Side-chain fit between a minibinder and an HPt domain

The starting design is a 64-residue minibinder that lays two helices against a largely helical surface of its target, an HPt domain-containing protein from Gammaproteobacteria. Every structure and binding outcome described here comes from computation, and none from measurement.

Target sequence: MEQSVAFNISTIAKMVGSDLVEPMLVSYQENTQAQLTKLITIVATQSVSELHRLAHSMKSSARFIGSDALSEFCFQLEMKTAADPEWHSDYVRQVEELCQRSRDVLEQVTIYLEQQKVSNR

Starting design: GRRDAERRLREAKEAKRRFVRRMRGLGDDDYARDIGRLFQRTVALIAPKLEAEVEREEAERAAA

In silico complex, binder last:
Amino acid sequence: MEQSVAFNISTIAKMVGSDLVEPMLVSYQENTQAQLTKLITIVATQSVSELHRLAHSMKSSARFIGSDALSEFCFQLEMKTAADPEWHSDYVRQVEELCQRSRDVLEQVTIYLEQQKVSNR
Amino acid sequence: GRRDAERRLREAKEAKRRFVRRMRGLGDDDYARDIGRLFQRTVALIAPKLEAEVEREEAERAAA
């Protein structure tokens, strides 16, 4: 039985070494939280170009931590914003979905980091 | 200890260089740049603590 994962520890560990997994995940959390805050401004200013740049960046960090589903969503949003540079109401729905998916991943990262604190006692 | 902190800082900086070089070698310059920034945030998170420990240890040795 395979486990469903929001991110992949072994993928990260292979790229950075085991000692850096937790610091990289903390950095992922902080970077992603800042990006979610920027999305509020992006919706308020209706900036398709900023949404495009942010979707691209979020695609990369999700790919790095092995969150294929989030990365794919970000890729699709990146493509939509490239193809349609004028703001319309569907972008609000897309941003809301991006935020929800990102928060779900962030929650799983938090659970993992809390488990590591208990295991490291 | 202090030597572990110094080692981890060097390892973080080397991991960034190795990752960026590998991704650029594969032609994935955008990914290299994006994750390089994540590495920079990671170094910035841990480096002040580790550098302070190294500086404190070196100052103690110099005073001896």
């Amino acid at each position: 039985m395979e486990q469903s994962v929001a991110f992949n520890i072994s993928t990260i560990a292979k790229m950075v070494g085991s000692d850096l997994v937790e610091p990289m995940l903390v950095s992922y959390q902080e970077n992603t939280q800042a990006q979610l805050t920027k999305l509020i401004t992006i919706v308020a200013t209706q900036s398709v170009s900023e949404l495009h740049r942010l979707a691209h960046s979020m695609k990369s960090s999700a790919r790095f931590i092995g969150s294929d589903a989030l990365s794919e969503f970000c890729f699709q949003l990146e493509m939509k914003t490239a193809a349609d540079p004028e703001w319309h109401s569907d972008y609000v729905r897309q941003v809301e979905e991006l935020c929800q998916r990102s928060r779900d991943v962030l929650e799983q990262v938090t659970i993992y980091l809390e488990q590591q604190k208990v295991s490291n006692r | 200890g202090r030597r572990d902190a110094e080692r981890r800082l060097r390892e973080a900086k080397e991991a960034k260089r190795r990752f960026v070089r590998r991704m650029r070698g594969l032609g994935d310059d955008d990914y290299a740049r994006d994750i390089g920034r994540l590495f920079q945030r990671t170094v910035a998170l841990i480096a002040p603590k580790l550098e302070a420990e190294v500086e404190r240890e070196e100052a103690e040795r110099a005073a001896a």

The binder's second helix supplies most of the interface. Its I35, L38, F39, T42, L45 and I46 cover a mostly nonpolar stretch running from target F64 past V16 and M24 to P23 and V26. From the first helix, A12 meets target L20, and F19 meets target M15 and F64. D28, in the connecting loop, forms a salt bridge with target R63. Each trial alters the working design, meaning the best binder so far.

The first trial is R22->I/L38->I. Binder R22 only grazes target M15, while L38 rests on target M24, S27 and F64. Relative to the starting design, the pair makes the predicted interaction much weaker, and no reliable bound arrangement emerges. Isoleucine branches close to the backbone and may fit poorly at 38, but either change could be responsible.

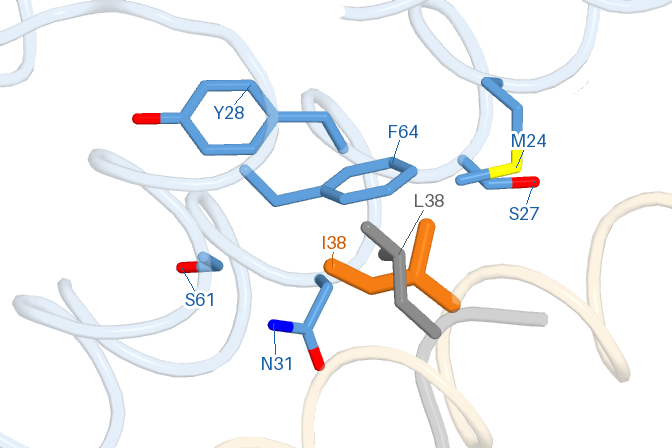
Binder change L38->I, with the old side chain in gray, the new one in orange, and target residues including M24, S27 and F64 in blue. Only one of the repeated predictions is pictured each time, with dashes for its possible hydrogen bonds; the text goes by what most predictions agree on, which may be fewer bonds.

L38->F alters the same leucine alone. According to the structural model, it decreases binding, and the binder's placement is uncertain. The ring is probably too bulky for the space beside target M24, S27 and F64.

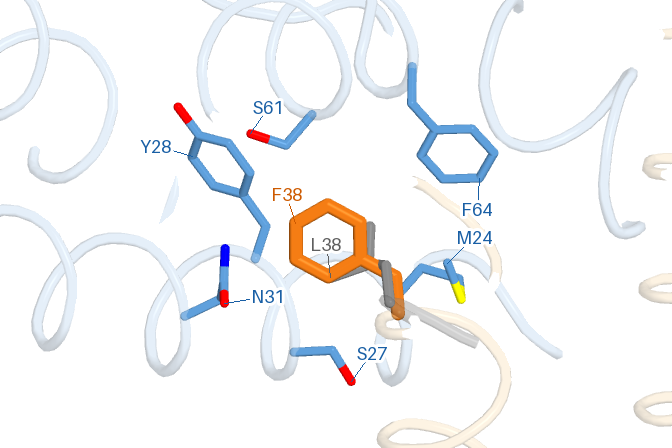
Binder change L38->F among target M24, S27, N31 and F64.

F39->E puts an acid in place of the ring lying on target V16 and M24. It is predicted to yield a much looser binder, with no dependable position on the target. The likely cost is burying a charge against nonpolar side chains that cannot replace its contacts with water.

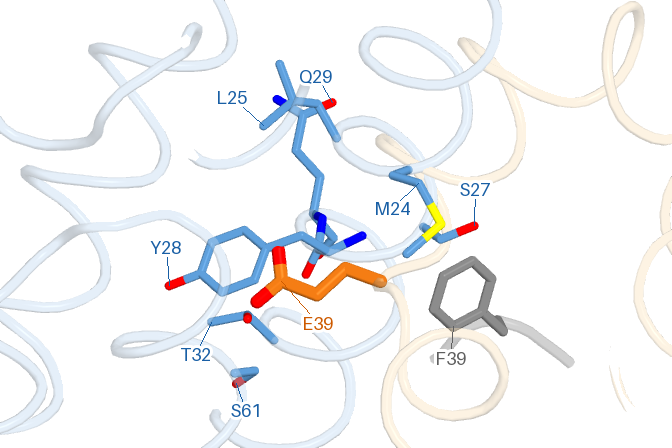
Binder change F39->E, overlaid on the earlier design's pose, near target M24, S27 and Y28.

F39->L exchanges that ring for a smaller hydrocarbon side chain. The change is flagged for a large predicted gain in affinity and enters the working design. L39 still touches target V16 and M24, although binder L38 loses contact with target F64. Since the partners at 39 are the same, a better match of shape is the likely advantage.

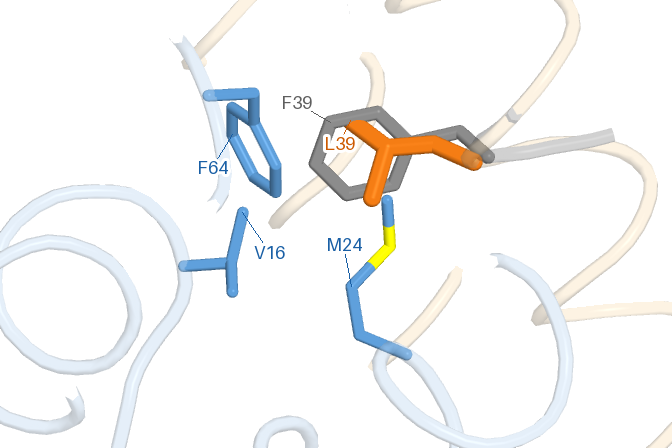
Binder change F39->L beside target V16, M24 and F64.

I35->N replaces an isoleucine seated against target S60 and F64. The model suggests that this leaves affinity far lower than before, and it cannot place the variant with confidence. A polar amide is presumably a poor cover for the target's aromatic ring.

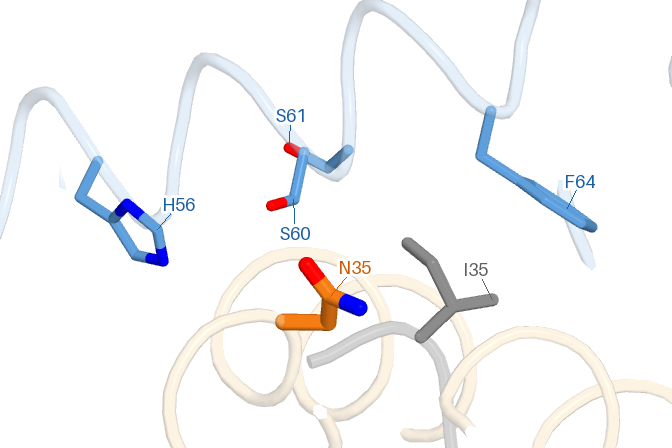
Binder change I35->N, overlaid on the earlier design's pose, near target H56, S60 and F64.

A15->M lengthens a first-helix residue that touches target V16. All told, the variant is expected to bind more weakly. The methionine keeps that contact and binder I46 reaches target L20, but binder L39 trades target V16 and M24 for F64. The added bulk seems to disturb the neighboring packing.

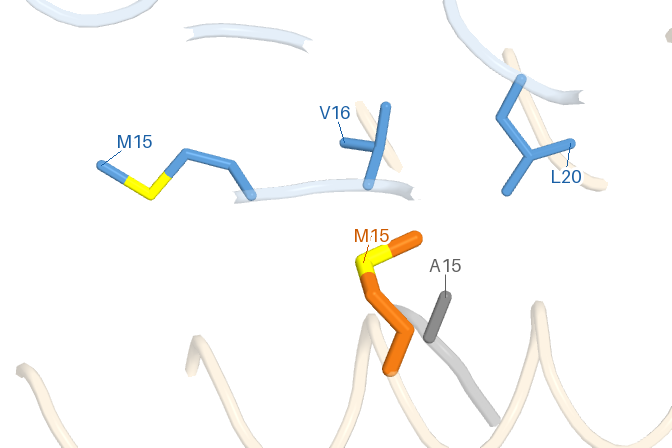
Binder change A15->M beside target M15, V16 and L20.

A15->G removes the methyl group that meets target V16. Relative to the working design, it makes the computed interaction much weaker. Glycine holds no lasting contact with the target, and binder L45 loses target V26. Lost packing and a more flexible helix may both contribute; alanine appears to fill this space without crowding it.

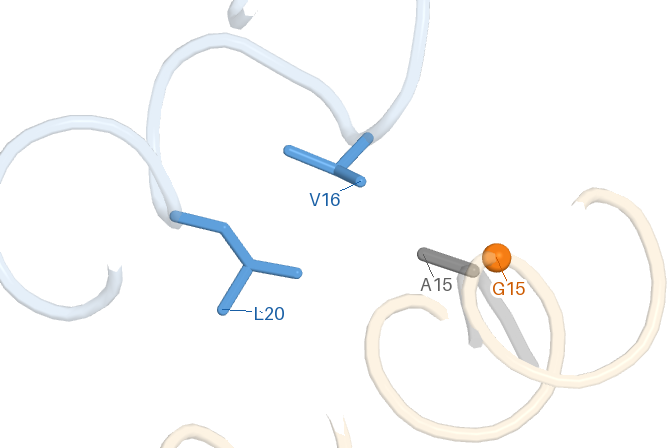
Binder change A15->G beside target V16 and L20.

A12->R/Y31->W enlarges two residues. Binder A12 touches target L20, while Y31 lies against target S60, R63 and F64 and hydrogen bonds to the backbone of F64. According to the model, the pair sharply decreases binding, leaving no well-defined complex. Tryptophan lacks tyrosine's hydroxyl, and arginine brings bulk and charge next to a leucine, so either could be at fault.

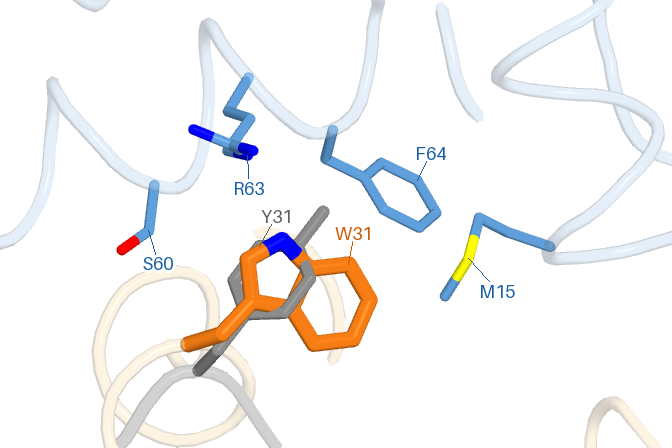
Binder change Y31->W among target M15, S60, R63 and F64.

R22->A/E51->L removes two charges. Binder R22 brushes target K14 and M15, and E51 has no consistent target partner. The pair is predicted to yield a much looser binder. Neither new residue settles against the target, and the contacts do not explain so large a loss.

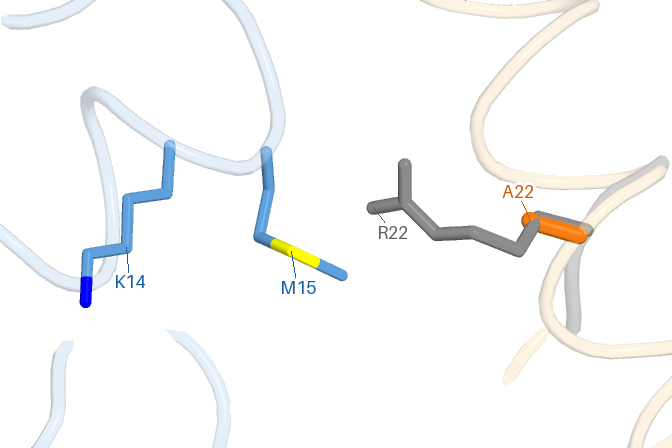
Binder change R22->A near target K14 and M15.

I35->L moves a branch in the side chain facing target S60 and F64. It is flagged for a large predicted loss of affinity, with no trustworthy bound structure. Because leucine is just as large and similarly nonpolar, this result and the asparagine one together suggest that the site depends on isoleucine's particular shape.

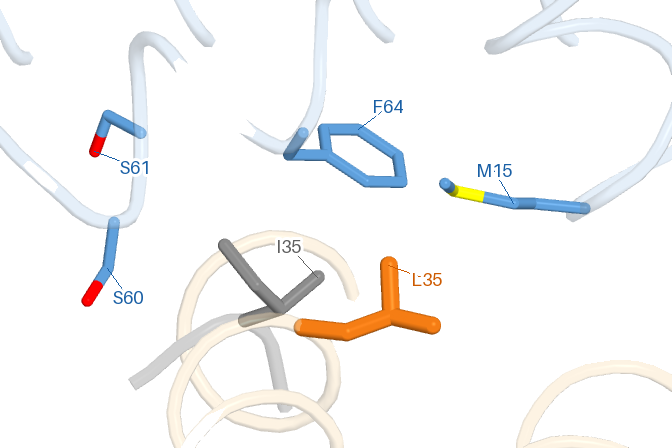
Binder change I35->L among target M15, S60 and F64.

A12->Y puts a large ring where alanine meets target L20. The model suggests that affinity ends up far lower. Tyrosine still touches target L20, so the contacts offer no clear cause, though the position may have little room to spare.

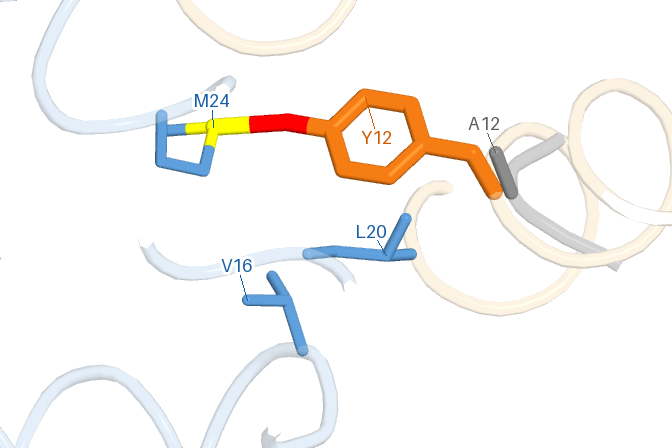
Binder change A12->Y beside target V16, L20 and M24.

L39->W enlarges the leucine on target V16 and M24. Overall, this variant is predicted to bind more weakly. Tryptophan keeps both partners and adds target M15 and L20, while binder L38 loses target N31. Touching more of the target need not mean fitting it better: both rings tried here rank below leucine, perhaps because they crowd the interface.

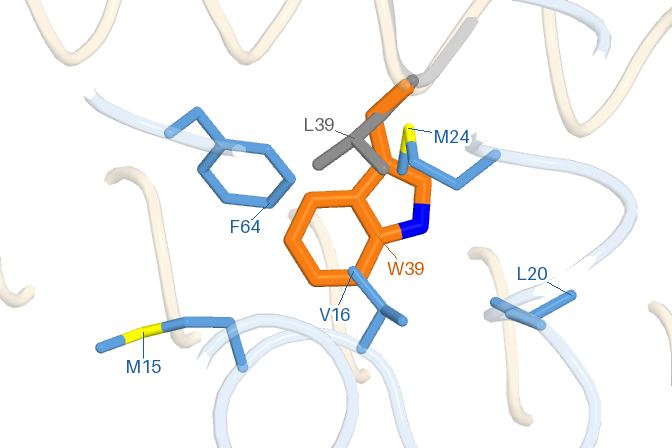
Binder change L39->W among target M15, V16, L20 and M24.

K49->F replaces a second-helix lysine that has no persistent target contact. Compared with the working design, it makes the modelled interaction weaker. Phenylalanine finds no partner either, and binder L39 loses target M24. The change probably exposes a nonpolar ring for nothing in return.

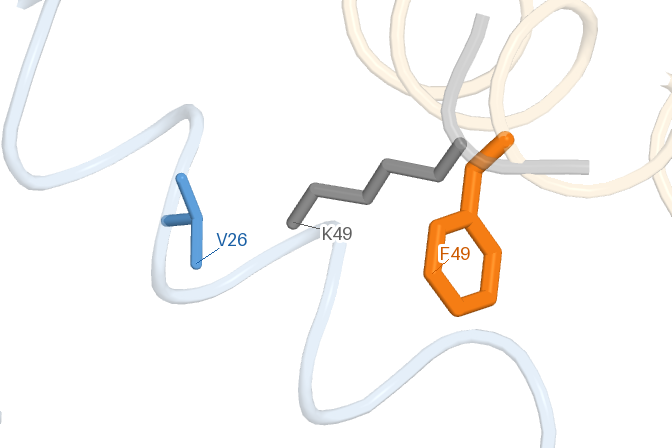
Binder change K49->F near target V26.

I46->L reshapes the residue resting on target P23. According to the structural model, it increases binding, and it joins L39 in the working design. L46 reaches target D19 and L20 as well as P23. Elsewhere, binder R8 gains a salt bridge with target D19, and binder R41 gains one with target E30 and touches target S27. Branching farther from the backbone may let leucine cover this patch while nearby charges settle into pairs.

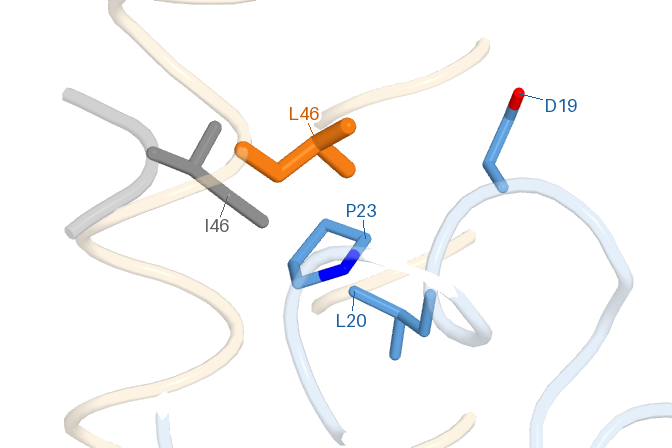
Binder change I46->L beside target D19, L20 and P23.

D30->N/L39->V neutralizes the aspartate against target H56 and shortens the leucine against target V16. The pair is expected to yield a much looser binder, and its bound position is unresolved. Valine may fall short of the nonpolar patch, or the charge at 30 may matter; the trial cannot separate the two.

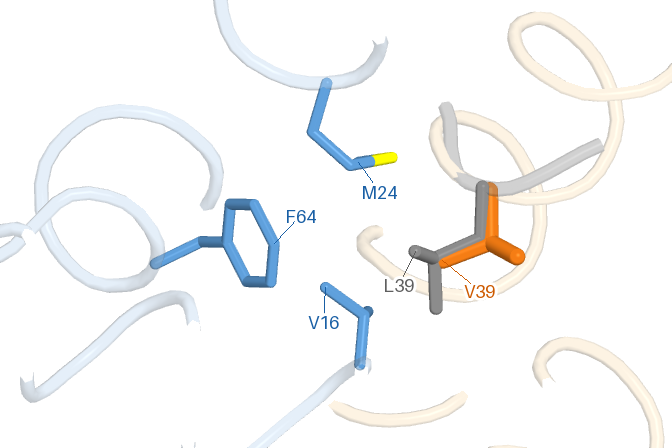
Binder change L39->V beside target V16, M24 and F64.

D28->E/T42->A lengthens the loop acid paired with target R63 and trims a threonine that touches target L20, P23 and M24 and hydrogen bonds to target S27. The pair is flagged for a predicted affinity gain, and both changes are kept. E28 preserves the salt bridge, while A42 stays on target P23 and M24 without the hydrogen bond. Binder D30 gains a hydrogen bond to target H56, and binder L45 loses target S27. A longer reach at 28 or a smaller, helix-favoring residue at 42 could help, but neither is tested alone.

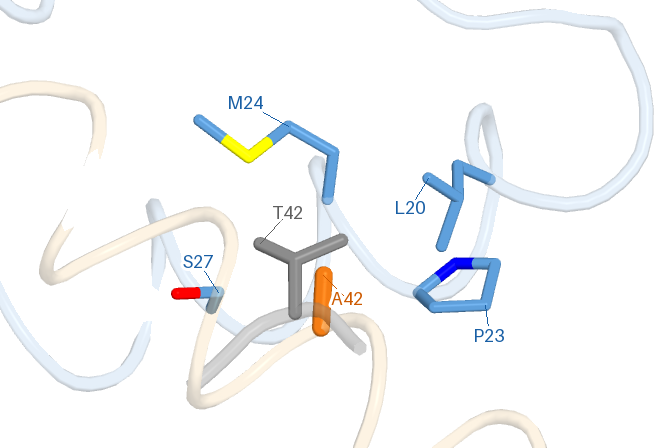
Binder change T42->A among target L20, P23, M24 and S27.

The best design of the series carries D28->E/F39->L/T42->A/I46->L. Its predicted binding ranks far above that of the start, and its interface is modelled with confidence.

Final design: GRRDAERRLREAKEAKRRFVRRMRGLGEDDYARDIGRLLQRAVALLAPKLEAEVEREEAERAAA

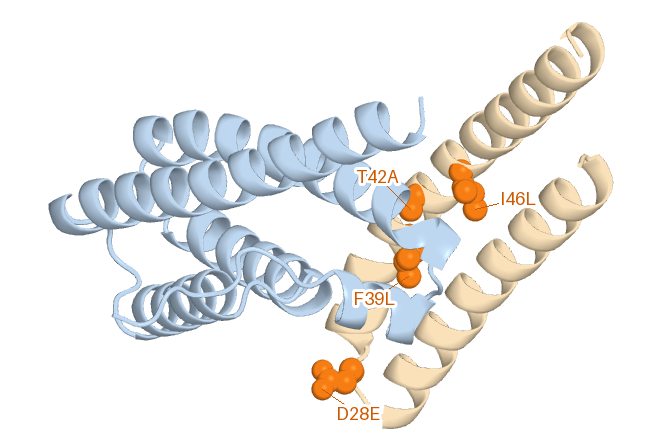
The whole final complex, with the target in pale blue, the binder in pale orange, and side chains that differ from the start as orange spheres.

For this target, the predictions favor a closely fitted nonpolar core on the binder's second helix: isoleucine at 35 against target S60 and F64, leucine at 38 against target M24, leucine at 39 against target V16 and M24, and leucine at 46 against target L20 and P23. On the first helix they favor alanine at 12 and 15, facing target L20 and V16. Binder F19 and Y31 provide aromatic cover for target F64, though neither is varied alone.

Around that core, the best model pairs binder R8, E28, R41 and K49 with the opposite charges of target D19, R63, E30 and E22, and hydrogen bonds binder D30 and D34 to target H56 and S60. Glutamate at 28 and alanine at 42 are supported only as a pair. The predictions argue against charge at 39, an amide at 35, aromatic rings at 12, 38, 39 or 49, and either methionine or glycine at 15. Even leucine and isoleucine are not interchangeable: the same swap is predicted to help at 46 and to cost heavily at 35.